Designing a minibinder against TadA

The target was the Flp pilus assembly complex ATPase component TadA from Tissierellia, possibly a single domain of it.

Target sequence: MLLNQKEFRNVSIIRLVDLVINEAIKMKASDIHIEPFSNEIRIRFRIDGNLMDIQNLPIEYLSSITTRIKIMGKMDIAEKRVPQDGSMEFYFEDRQIDLRISSLPTVHGEKIVIRILDRDSFIFSKEELGLCSNNLESFEKILKQPYGIILVTGPTGSGMKLR

Starting binder sequence: GLELAAEVRGGELYFESDQKIVLADYDGRRLRLQFLKEFFSEEEVRRNADEIERLVREAFRKLGLDPNVEIELEVVDPSEAN

Computed backbone of the complex, before any changes:
């Protein structure tokens, strides 16, 4: 379980999705499954061919999570009745990870599958071997892309931390 | 209280209010925030408009953007969004 109830109720959806993807990469998952059921969302990782239960969330989070992931993957947020595919680049610990995203309608809402493709492992090999300075410059440029999530609350806001 | 999260990723600006995604269209002078009807009502956005604008300007300062941005708030169906 990545977050308890107090924690996921007090984190932004942007941050929640980032946490899920970061943990999947840390655990060396090949796939992230975000699947709706009647009263809950089940998040599972495929690790070494096995689906592992990672996090459950209330079903009311489904629309926010699917909308965020569709935006990240440049998918159609208005279309919820047909399968869609998307892709994005995700930055993790000095490397760029390619994500392929699939959405599929189900009776309980849209299911999301994110396939994790770690193309930057070749660049790390070259860096360790000292083979190419040009690859180091490309790698450094990727790492300098802006990242940041800022949470701002009104006068009565409480309990949430800035990244 | 009202919460606003803002993110810059890959040169694009993203917003979220109360764990619901808000679409943003920013051209350097004007920011248009589009609140999706499935998450927000027009009355809710109107009632909180001043606070939303204050939070946007605070977020812009923290992001290093010009806080004197012109802010437009809309409530839209996803099919009507940019």
């Amino acid at each position: 379980m990545l977050l308890n109830q107090k924690e996921f109720r007090n984190v932004s959806i942007i941050r929640l999705v980032d946490l899920v993807i970061n943990e999947a990469i840390k655990m060396k998952a090949s796939d992230i499954h975000i699947e709706p059921f009647s009263n809950e969302i089940r998040i599972r990782f495929r690790i070494d061919g096995n689906l592992m239960d990672i996090q459950n969330l209330p079903i009311e989070y489904l629309s926010s999570i699917t909308t965020r992931i569709k935006i990240m993957g440049k998918m159609d947020i208005a279309e919820k009745r047909v399968p869609q595919d998307g892709s994005m680049e995700f930055y993790f610990e000095d490397r760029q990870i390619d994500l392929r995203i699939s959405s599929l309608p189900t009776v309980h809402g849209e299911k999301i599958v994110i396939r994790i493709l770690d193309r930057d492992s070749f660049i790390f090999s070259k860096e360790e071997l000292g083979l190419c300075s040009n690859n180091l410059e490309s790698f450094e440029k990727i790492l300098k892309q802006p990242y940041g999530i800022i949470l701002v609350t009104g006068p009565t806001g409480s309990g949430m931390k800035l990244r | 209280g009202l919460e606003l999260a803002a993110e810059v990723r890959g040169g694009e600006l993203y917003f979220e209010s109360d764990q619901k995604i808000v679409l943003a269209d920013y051209d350097g002078r004007r920011l248009r925030l589009q609140f999706l009807k499935e998450f927000f009502s027009e009355e809710e956005v109107r009632r909180n408009a001043d606070e939303i604008e204050r939070l946007v300007r605070e977020a812009f300062r923290k992001l290093g953007l010009d806080p004197n941005v012109e802010i437009e708030l809309e409530v839209v169906d996803p099919s009507e969004a940019n």

All structures and binding outcomes here were computed, and none was measured.

1. Regarding the target, the P78L variant was predicted to be a worse binder than the running best, at this point the starting design. Pro78, in a binder loop, had rested against the target's loop residues Ile77 and Ala78. With leucine, the complex could not be modelled reliably. The site may have had little room for a longer, branched side chain.

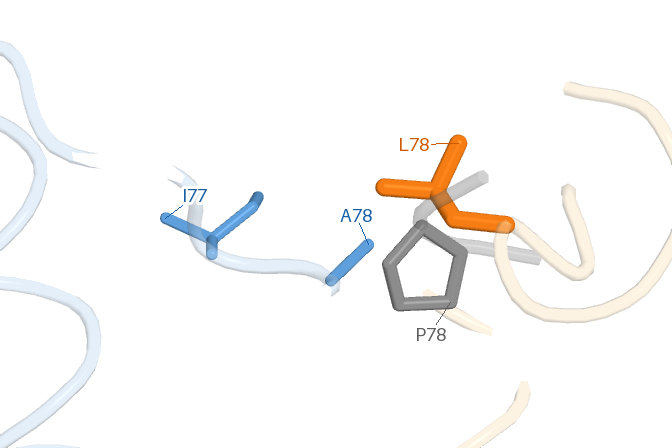
P78L overlaid on the earlier pose beside target Ile77 and Ala78, with the old side chain gray, the new one orange and target residues blue. Each close-up shows one of several predicted models, with close polar atoms joined by dashes; the text counts only contacts that most of the models share.

2. As far as binding the target goes, A6V+Q19A+K20R was predicted to be detrimental. The binder's Ala6 had formed a backbone hydrogen bond with target Ile150, while its Lys20 only grazed the target. Gln19, in a binder loop, had hydrogen-bonded to target Tyr61 and the backbones of Phe8 and Val11. Alanine cannot make such side-chain bonds, a plausible cost, but the variant's placement was uncertain and no mutation was isolated.

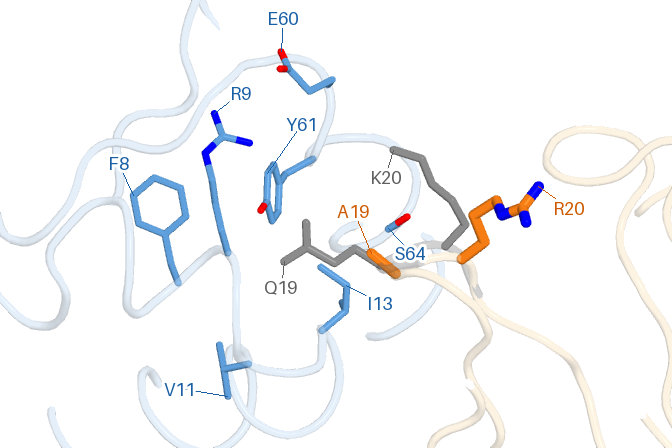
Q19A and K20R near target Phe8, Val11, Glu60, Tyr61 and Ser64.

3. With E38L in place, the binder was predicted to fall far short of the running best. Glu38, in a binder loop, had formed a salt bridge with target Lys80. Leucine is of similar size but uncharged, and the variant had no dependable binding pose. This single mutation suggested that the charge pair mattered.

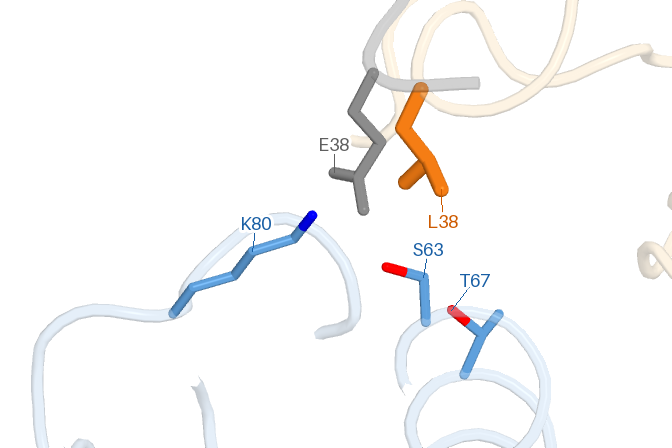
E38L with target Ser63, Thr67 and Lys80.

4. The E7D+E38R variant was predicted to be a far worse binder than the running best. Glu7, on the binder's first strand, had lain against target Ile14 and Ile149, near the like-charged Asp18. Aspartate shortened that side chain, while arginine put a positive charge where the partner of target Lys80 had been. Repulsion would fit the previous result, although no convincing complex emerged and either mutation could have contributed.

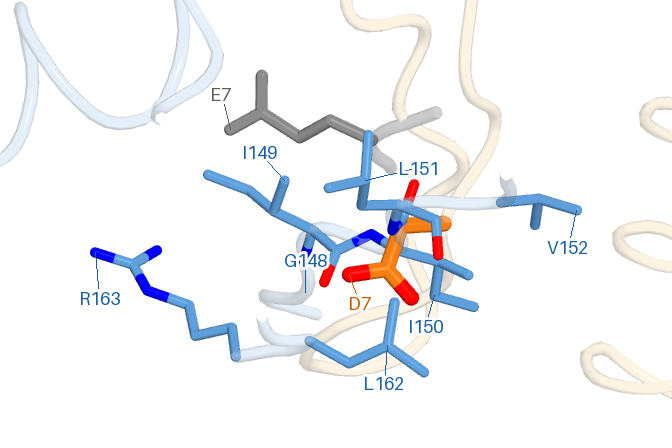
E7D overlaid on the earlier pose, near target Gly148, Ile149 and Ile150.

5. For binding the target, A6V+E16Y was computed to be detrimental. Glu16, on the binder's second strand, had touched target Ser12 and Ile13 and hydrogen-bonded to the backbones of Ile13 and Ile14. A carboxylate suits exposed backbone NH groups, and a bulky tyrosine probably could not reproduce that fit. The pose was unresolved, however, and valine at binder position 6 might also have disturbed the pairing with target Ile150.

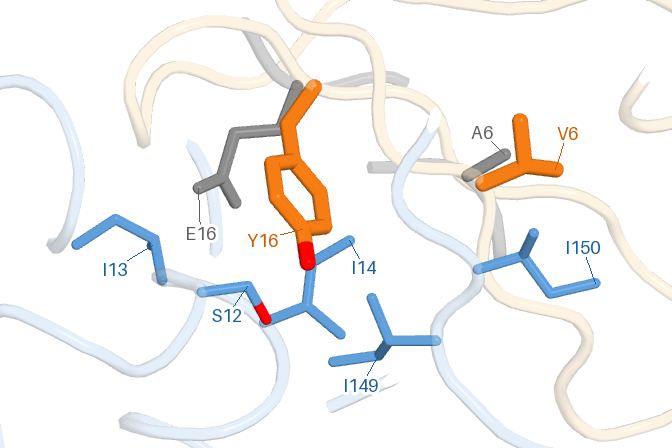
E16Y and A6V with target Ser12, Ile13, Ile14, Ile149 and Ile150.

6. With V8N+Y14F+K62Q in place, the binder was predicted to outbind the running best. Binder Val8 had touched target Pro146 and made a backbone hydrogen bond with Gly148, whereas asparagine only brushed Gly148. The binder's ring at position 14, now lacking its hydroxyl, moved from target Ile14 to Arg68. Gln62, on the binder's helix, kept the lysine's contact with target Ile150. The pose shifted, and binder Ile21 gained a contact with target Ile13. No one mutation could be credited, and all three were carried forward.

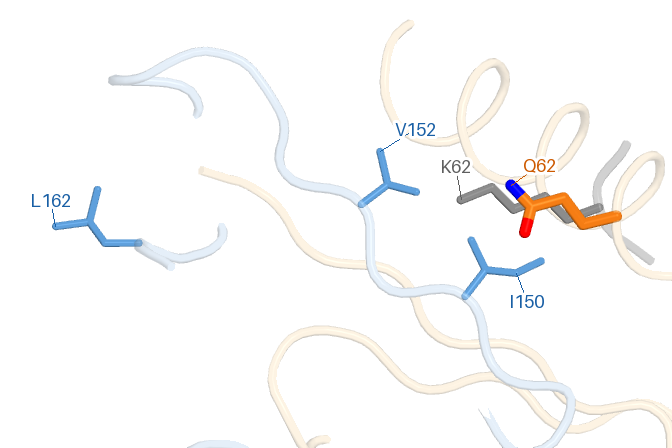
K62Q with target Ile150, Val152 and Leu162.

7. Regarding the target, the E44Q variant was predicted to be about as good a binder as the running best. Glu44, on the binder's helix, had only skimmed target Met160, and glutamine found no lasting partner. As the pose shifted, binder Glu16 gained a contact with target Ile14 and binder Ile21 lost its contact with target Ile13. The charge at this peripheral position seemed to matter little, and the mutation was not kept.

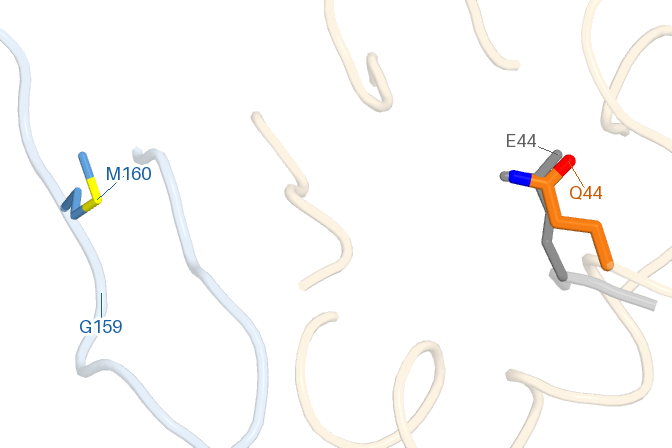
E44Q near target Gly159 and Met160.

8. As far as binding goes, L2I+Q19G was expected to be detrimental. Binder Leu2 had made a backbone hydrogen bond with target Gly154 and leaned against Met160. Isoleucine moved the branch point toward the backbone, while glycine removed the whole Gln19 side chain, which had reached target Phe8, Val11 and Tyr61. The variant could not be placed with confidence. Both variants lacking Gln19 had now fared worse, though each carried other mutations.

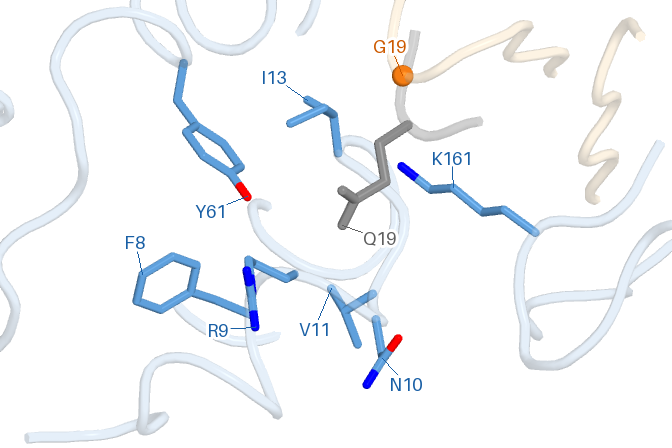
Q19G with target Phe8, Arg9, Val11, Ile13 and Tyr61.

9. Carrying G10N+P78A, the binder was modelled as outbinding the running best. Binder loop position 10 had no stable target contact as either glycine or asparagine. Alanine at position 78 touched both target Ile77 and Ala78, where proline in the running best reached only Ala78. Elsewhere, binder Glu3 gained a contact with target Thr153, and binder Glu38 a hydrogen bond to target Ser63. Given the leucine result, a compact residue seemed to suit position 78, although Asn10 may have helped indirectly. Both mutations were kept.

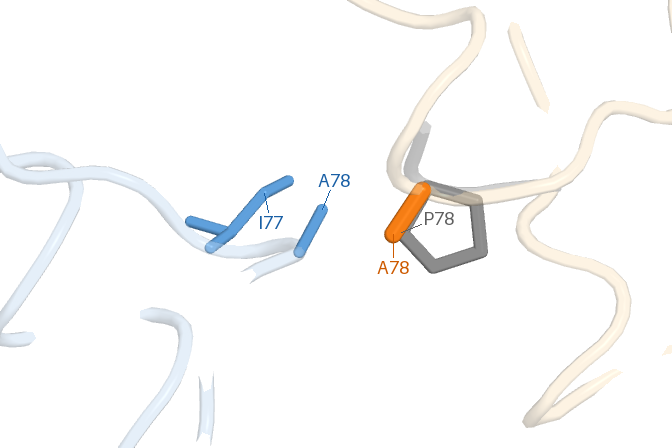
P78A beside target Ile77 and Ala78.

10. The A6Y+E16L+R54L variant was predicted to bind the target far worse than the running best. Tyrosine put a large ring at binder position 6, whose backbone had paired with target Ile150. Leucine removed the Glu16 carboxylate that had bonded to the backbones of target Ile13 and Ile14. Arg54, on the binder's helix, had made only glancing contact around target Gly154. With no trustworthy pose, crowding and lost hydrogen bonds both remained possible explanations.

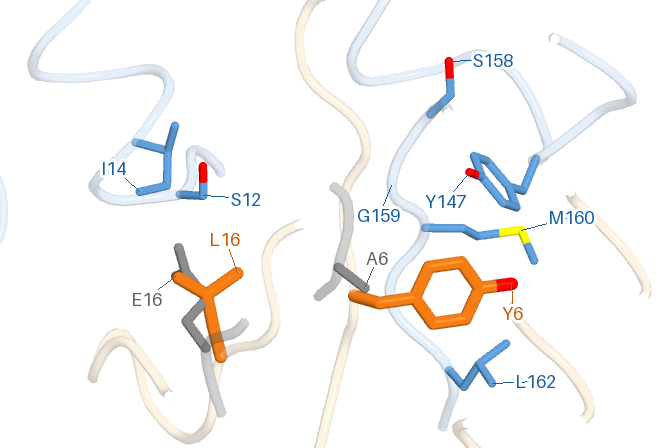
A6Y and E16L with target Ser12, Ile14, Tyr147 and Met160.

11. For binding the target, E7D+L63I was predicted to be strongly detrimental. Binder Asp7 still touched target Gly148 and Ile149, as glutamate had, and no longer sat close to the target's Asp18. Ile63, on the binder's helix, retained the leucine's contact with target Ile150. These contacts did not explain the loss, which showed that even conservative substitutions could be costly.

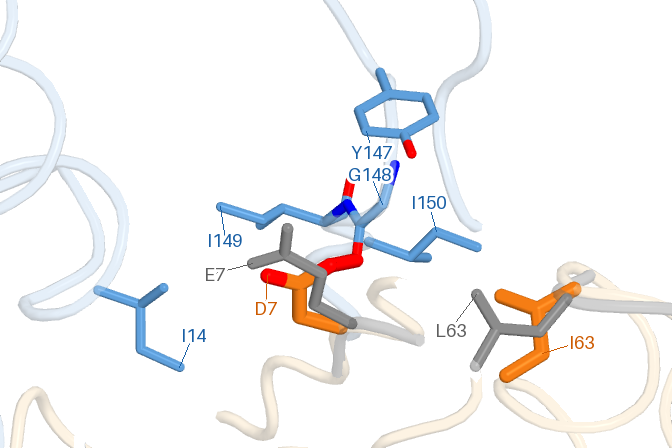
E7D and L63I with target Ile14, Gly148, Ile149 and Ile150.

12. With N8I in place, the binder was expected to underperform the running best. Asn8, on the binder's first strand, had lightly touched target Gly148, and isoleucine made similarly faint contact with Tyr147. Binder Glu58 also lost its contact with target Val152. The greasier side chain found little to bury itself against, so it may have unsettled the fit without offering anything in return.

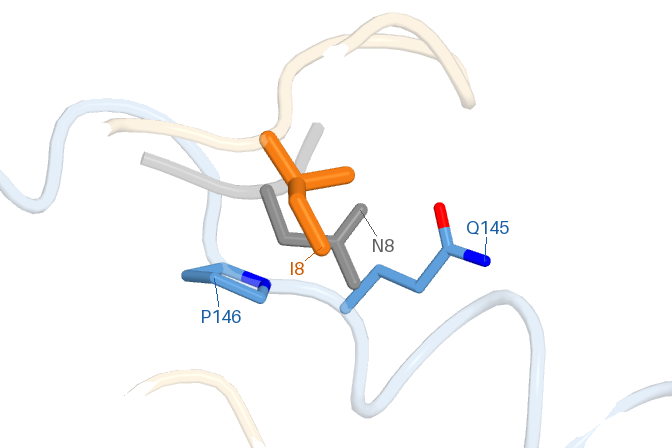
N8I near target Gln145 and Pro146.

13. Regarding the target, the E16Q variant was predicted to be a far worse binder than the running best. Glutamine kept the contact with target Ser12 and the hydrogen bond to the Ile13 backbone, but lost the bond to Ile14 and the packing against Ile13. Binder Gln19 also gave up its bonds to target Phe8 and Tyr61, gaining one to the backbone of target Arg9. A carboxylate has two accepting oxygens and an amide only one. Glu16 thus probably served to cap the start of a target helix, a role that would also fit the tyrosine and leucine results.

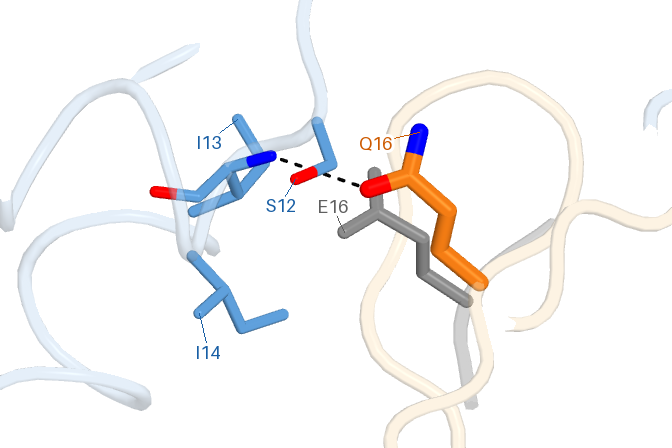
E16Q with target Ser12, Ile13 and Ile14.

14. As far as binding the target goes, E3I was computed to be detrimental. Glu3, on the binder's first strand, had lain across target Leu151 and Thr153, which isoleucine merely grazed. The pose shifted, and binder Leu2, Leu4 and Ala6 lost their backbone hydrogen bonds to target Gly154, Val152 and Ile150, respectively. Although isoleucine generally favors strands, here it appeared to loosen the pairing between the two proteins.

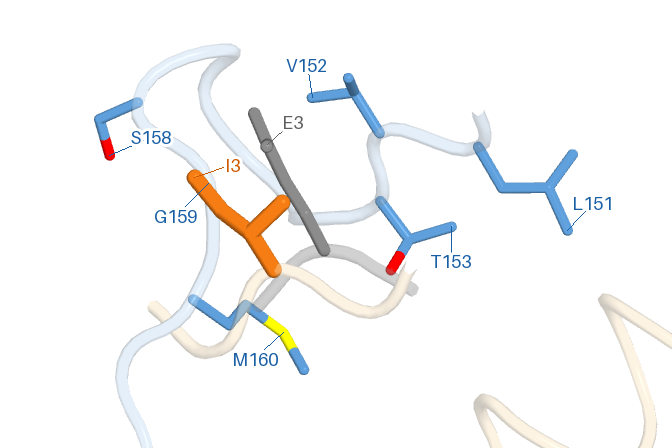
E3I with target Leu151, Val152, Thr153 and Met160.

15. With L4K+I21M in place, the binder was predicted to trail the running best by a wide margin. Binder Leu4 had paired through its backbone with target Val152. Ile21, on the binder's third strand, had nestled against target Ile13, Thr67 and Arg68. Lysine brought a charge beside a largely hydrophobic target strand, and methionine a longer, more flexible chain against the helices. Either could have hurt, and the modelled complex was too uncertain to tell.

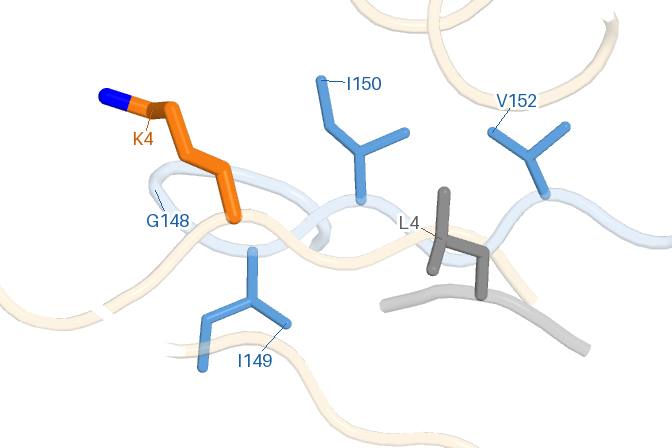
L4K overlaid on the earlier pose, near target Gly148, Ile149, Ile150 and Val152.

16. The F35L+E38L+E51Q variant was predicted to be a much worse binder than the running best. The binder's Phe35 and Glu51 had been marginal, lying near target Met160 and Pro155, respectively. Its Glu38 had held both a salt bridge to target Lys80 and a hydrogen bond to Ser63, and leucine could make neither. No reliable pose was found. Since E38L alone had been very damaging earlier, it was the likeliest cause.

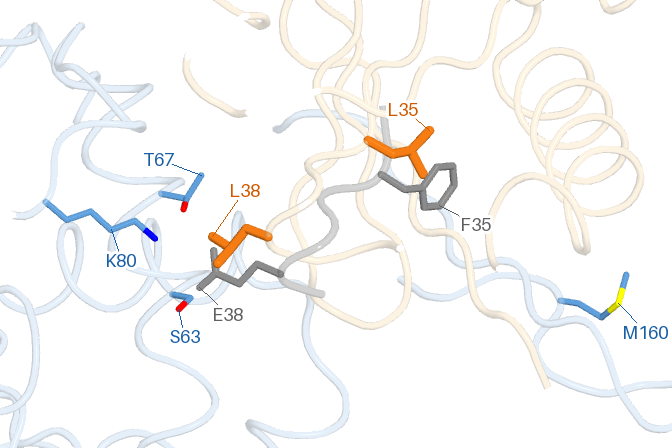
E38L and F35L with target Ser63, Thr67, Lys80 and Met160.

17. For binding the target, I21P was predicted to be strongly beneficial. Like isoleucine, proline sat against target Thr67 and Arg68, but it touched Ser64 in place of Ile13. Binder Glu7 gained a salt bridge with target Arg68 and a contact with Ile14, while leaving Gly148. Binder Glu12 gained a salt bridge with target Lys74, and binder Gln19 lost its interactions with target Tyr61. Proline often disrupts strands, but here its compact, rigid ring may have seated the binder better against the helix and let the charge pairs form. The mutation was kept.

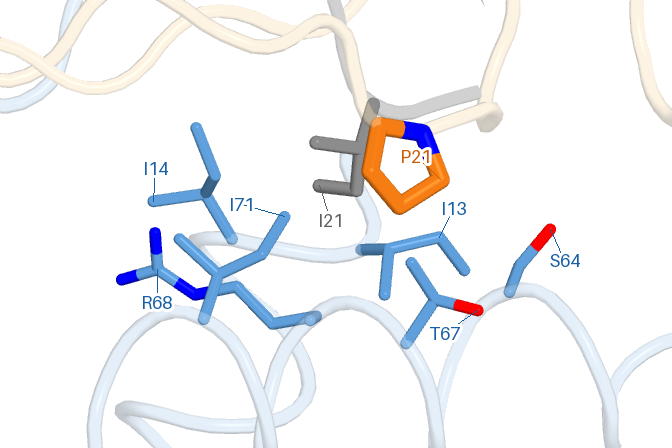
I21P with target Ile13, Ser64, Thr67, Arg68 and Ile71.

The overall best design carried V8N+G10N+Y14F+I21P+K62Q+P78A. It was predicted to bind far better than the starting design, and its interface was modelled with confidence.

Final binder sequence: GLELAAENRNGELFFESDQKPVLADYDGRRLRLQFLKEFFSEEEVRRNADEIERLVREAFRQLGLDPNVEIELEVVDASEAN

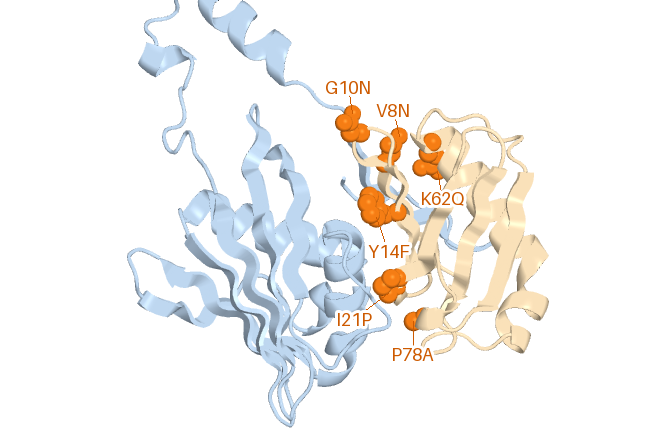
The final complex, with the target pale blue, the binder pale orange and side chains that differ from the start shown as orange spheres.

The predictions favored a binder that paired with the target's strand, through backbone hydrogen bonds from binder positions 2, 4, 6 and 8 to target Gly154, Val152, Ile150 and Gly148. Along that strand, they preferred Glu3 and Asn8 to isoleucine. Small Ala6 also appeared suitable, though it was never changed alone. The binder's Leu55, Ala59, Gln62 and Leu63 covered the target's surface from Ile150 to Thr153.

The clearest predicted needs were carboxylates at binder position 16, facing the backbones of target Ile13 and Ile14, and at position 38, facing target Lys80. Binder Glu7 and Glu12 added salt bridges to target Arg68 and Lys74, and binder Gln19 supplied an amide for the backbones of target Phe8 and Val11. Compact residues were favored at two other binder sites: proline at 21, against target Ser64, Thr67 and Arg68, and probably alanine at 78, against target Ile77 and Ala78.

The predictions argued against removing the charge of binder Glu16 or Glu38, enlarging position 78, and placing isoleucine at 3 or 8. Less certainly, because the mutations came in combinations, they also disfavored shortening the binder's Glu7 or Gln19 and adding bulk at position 6.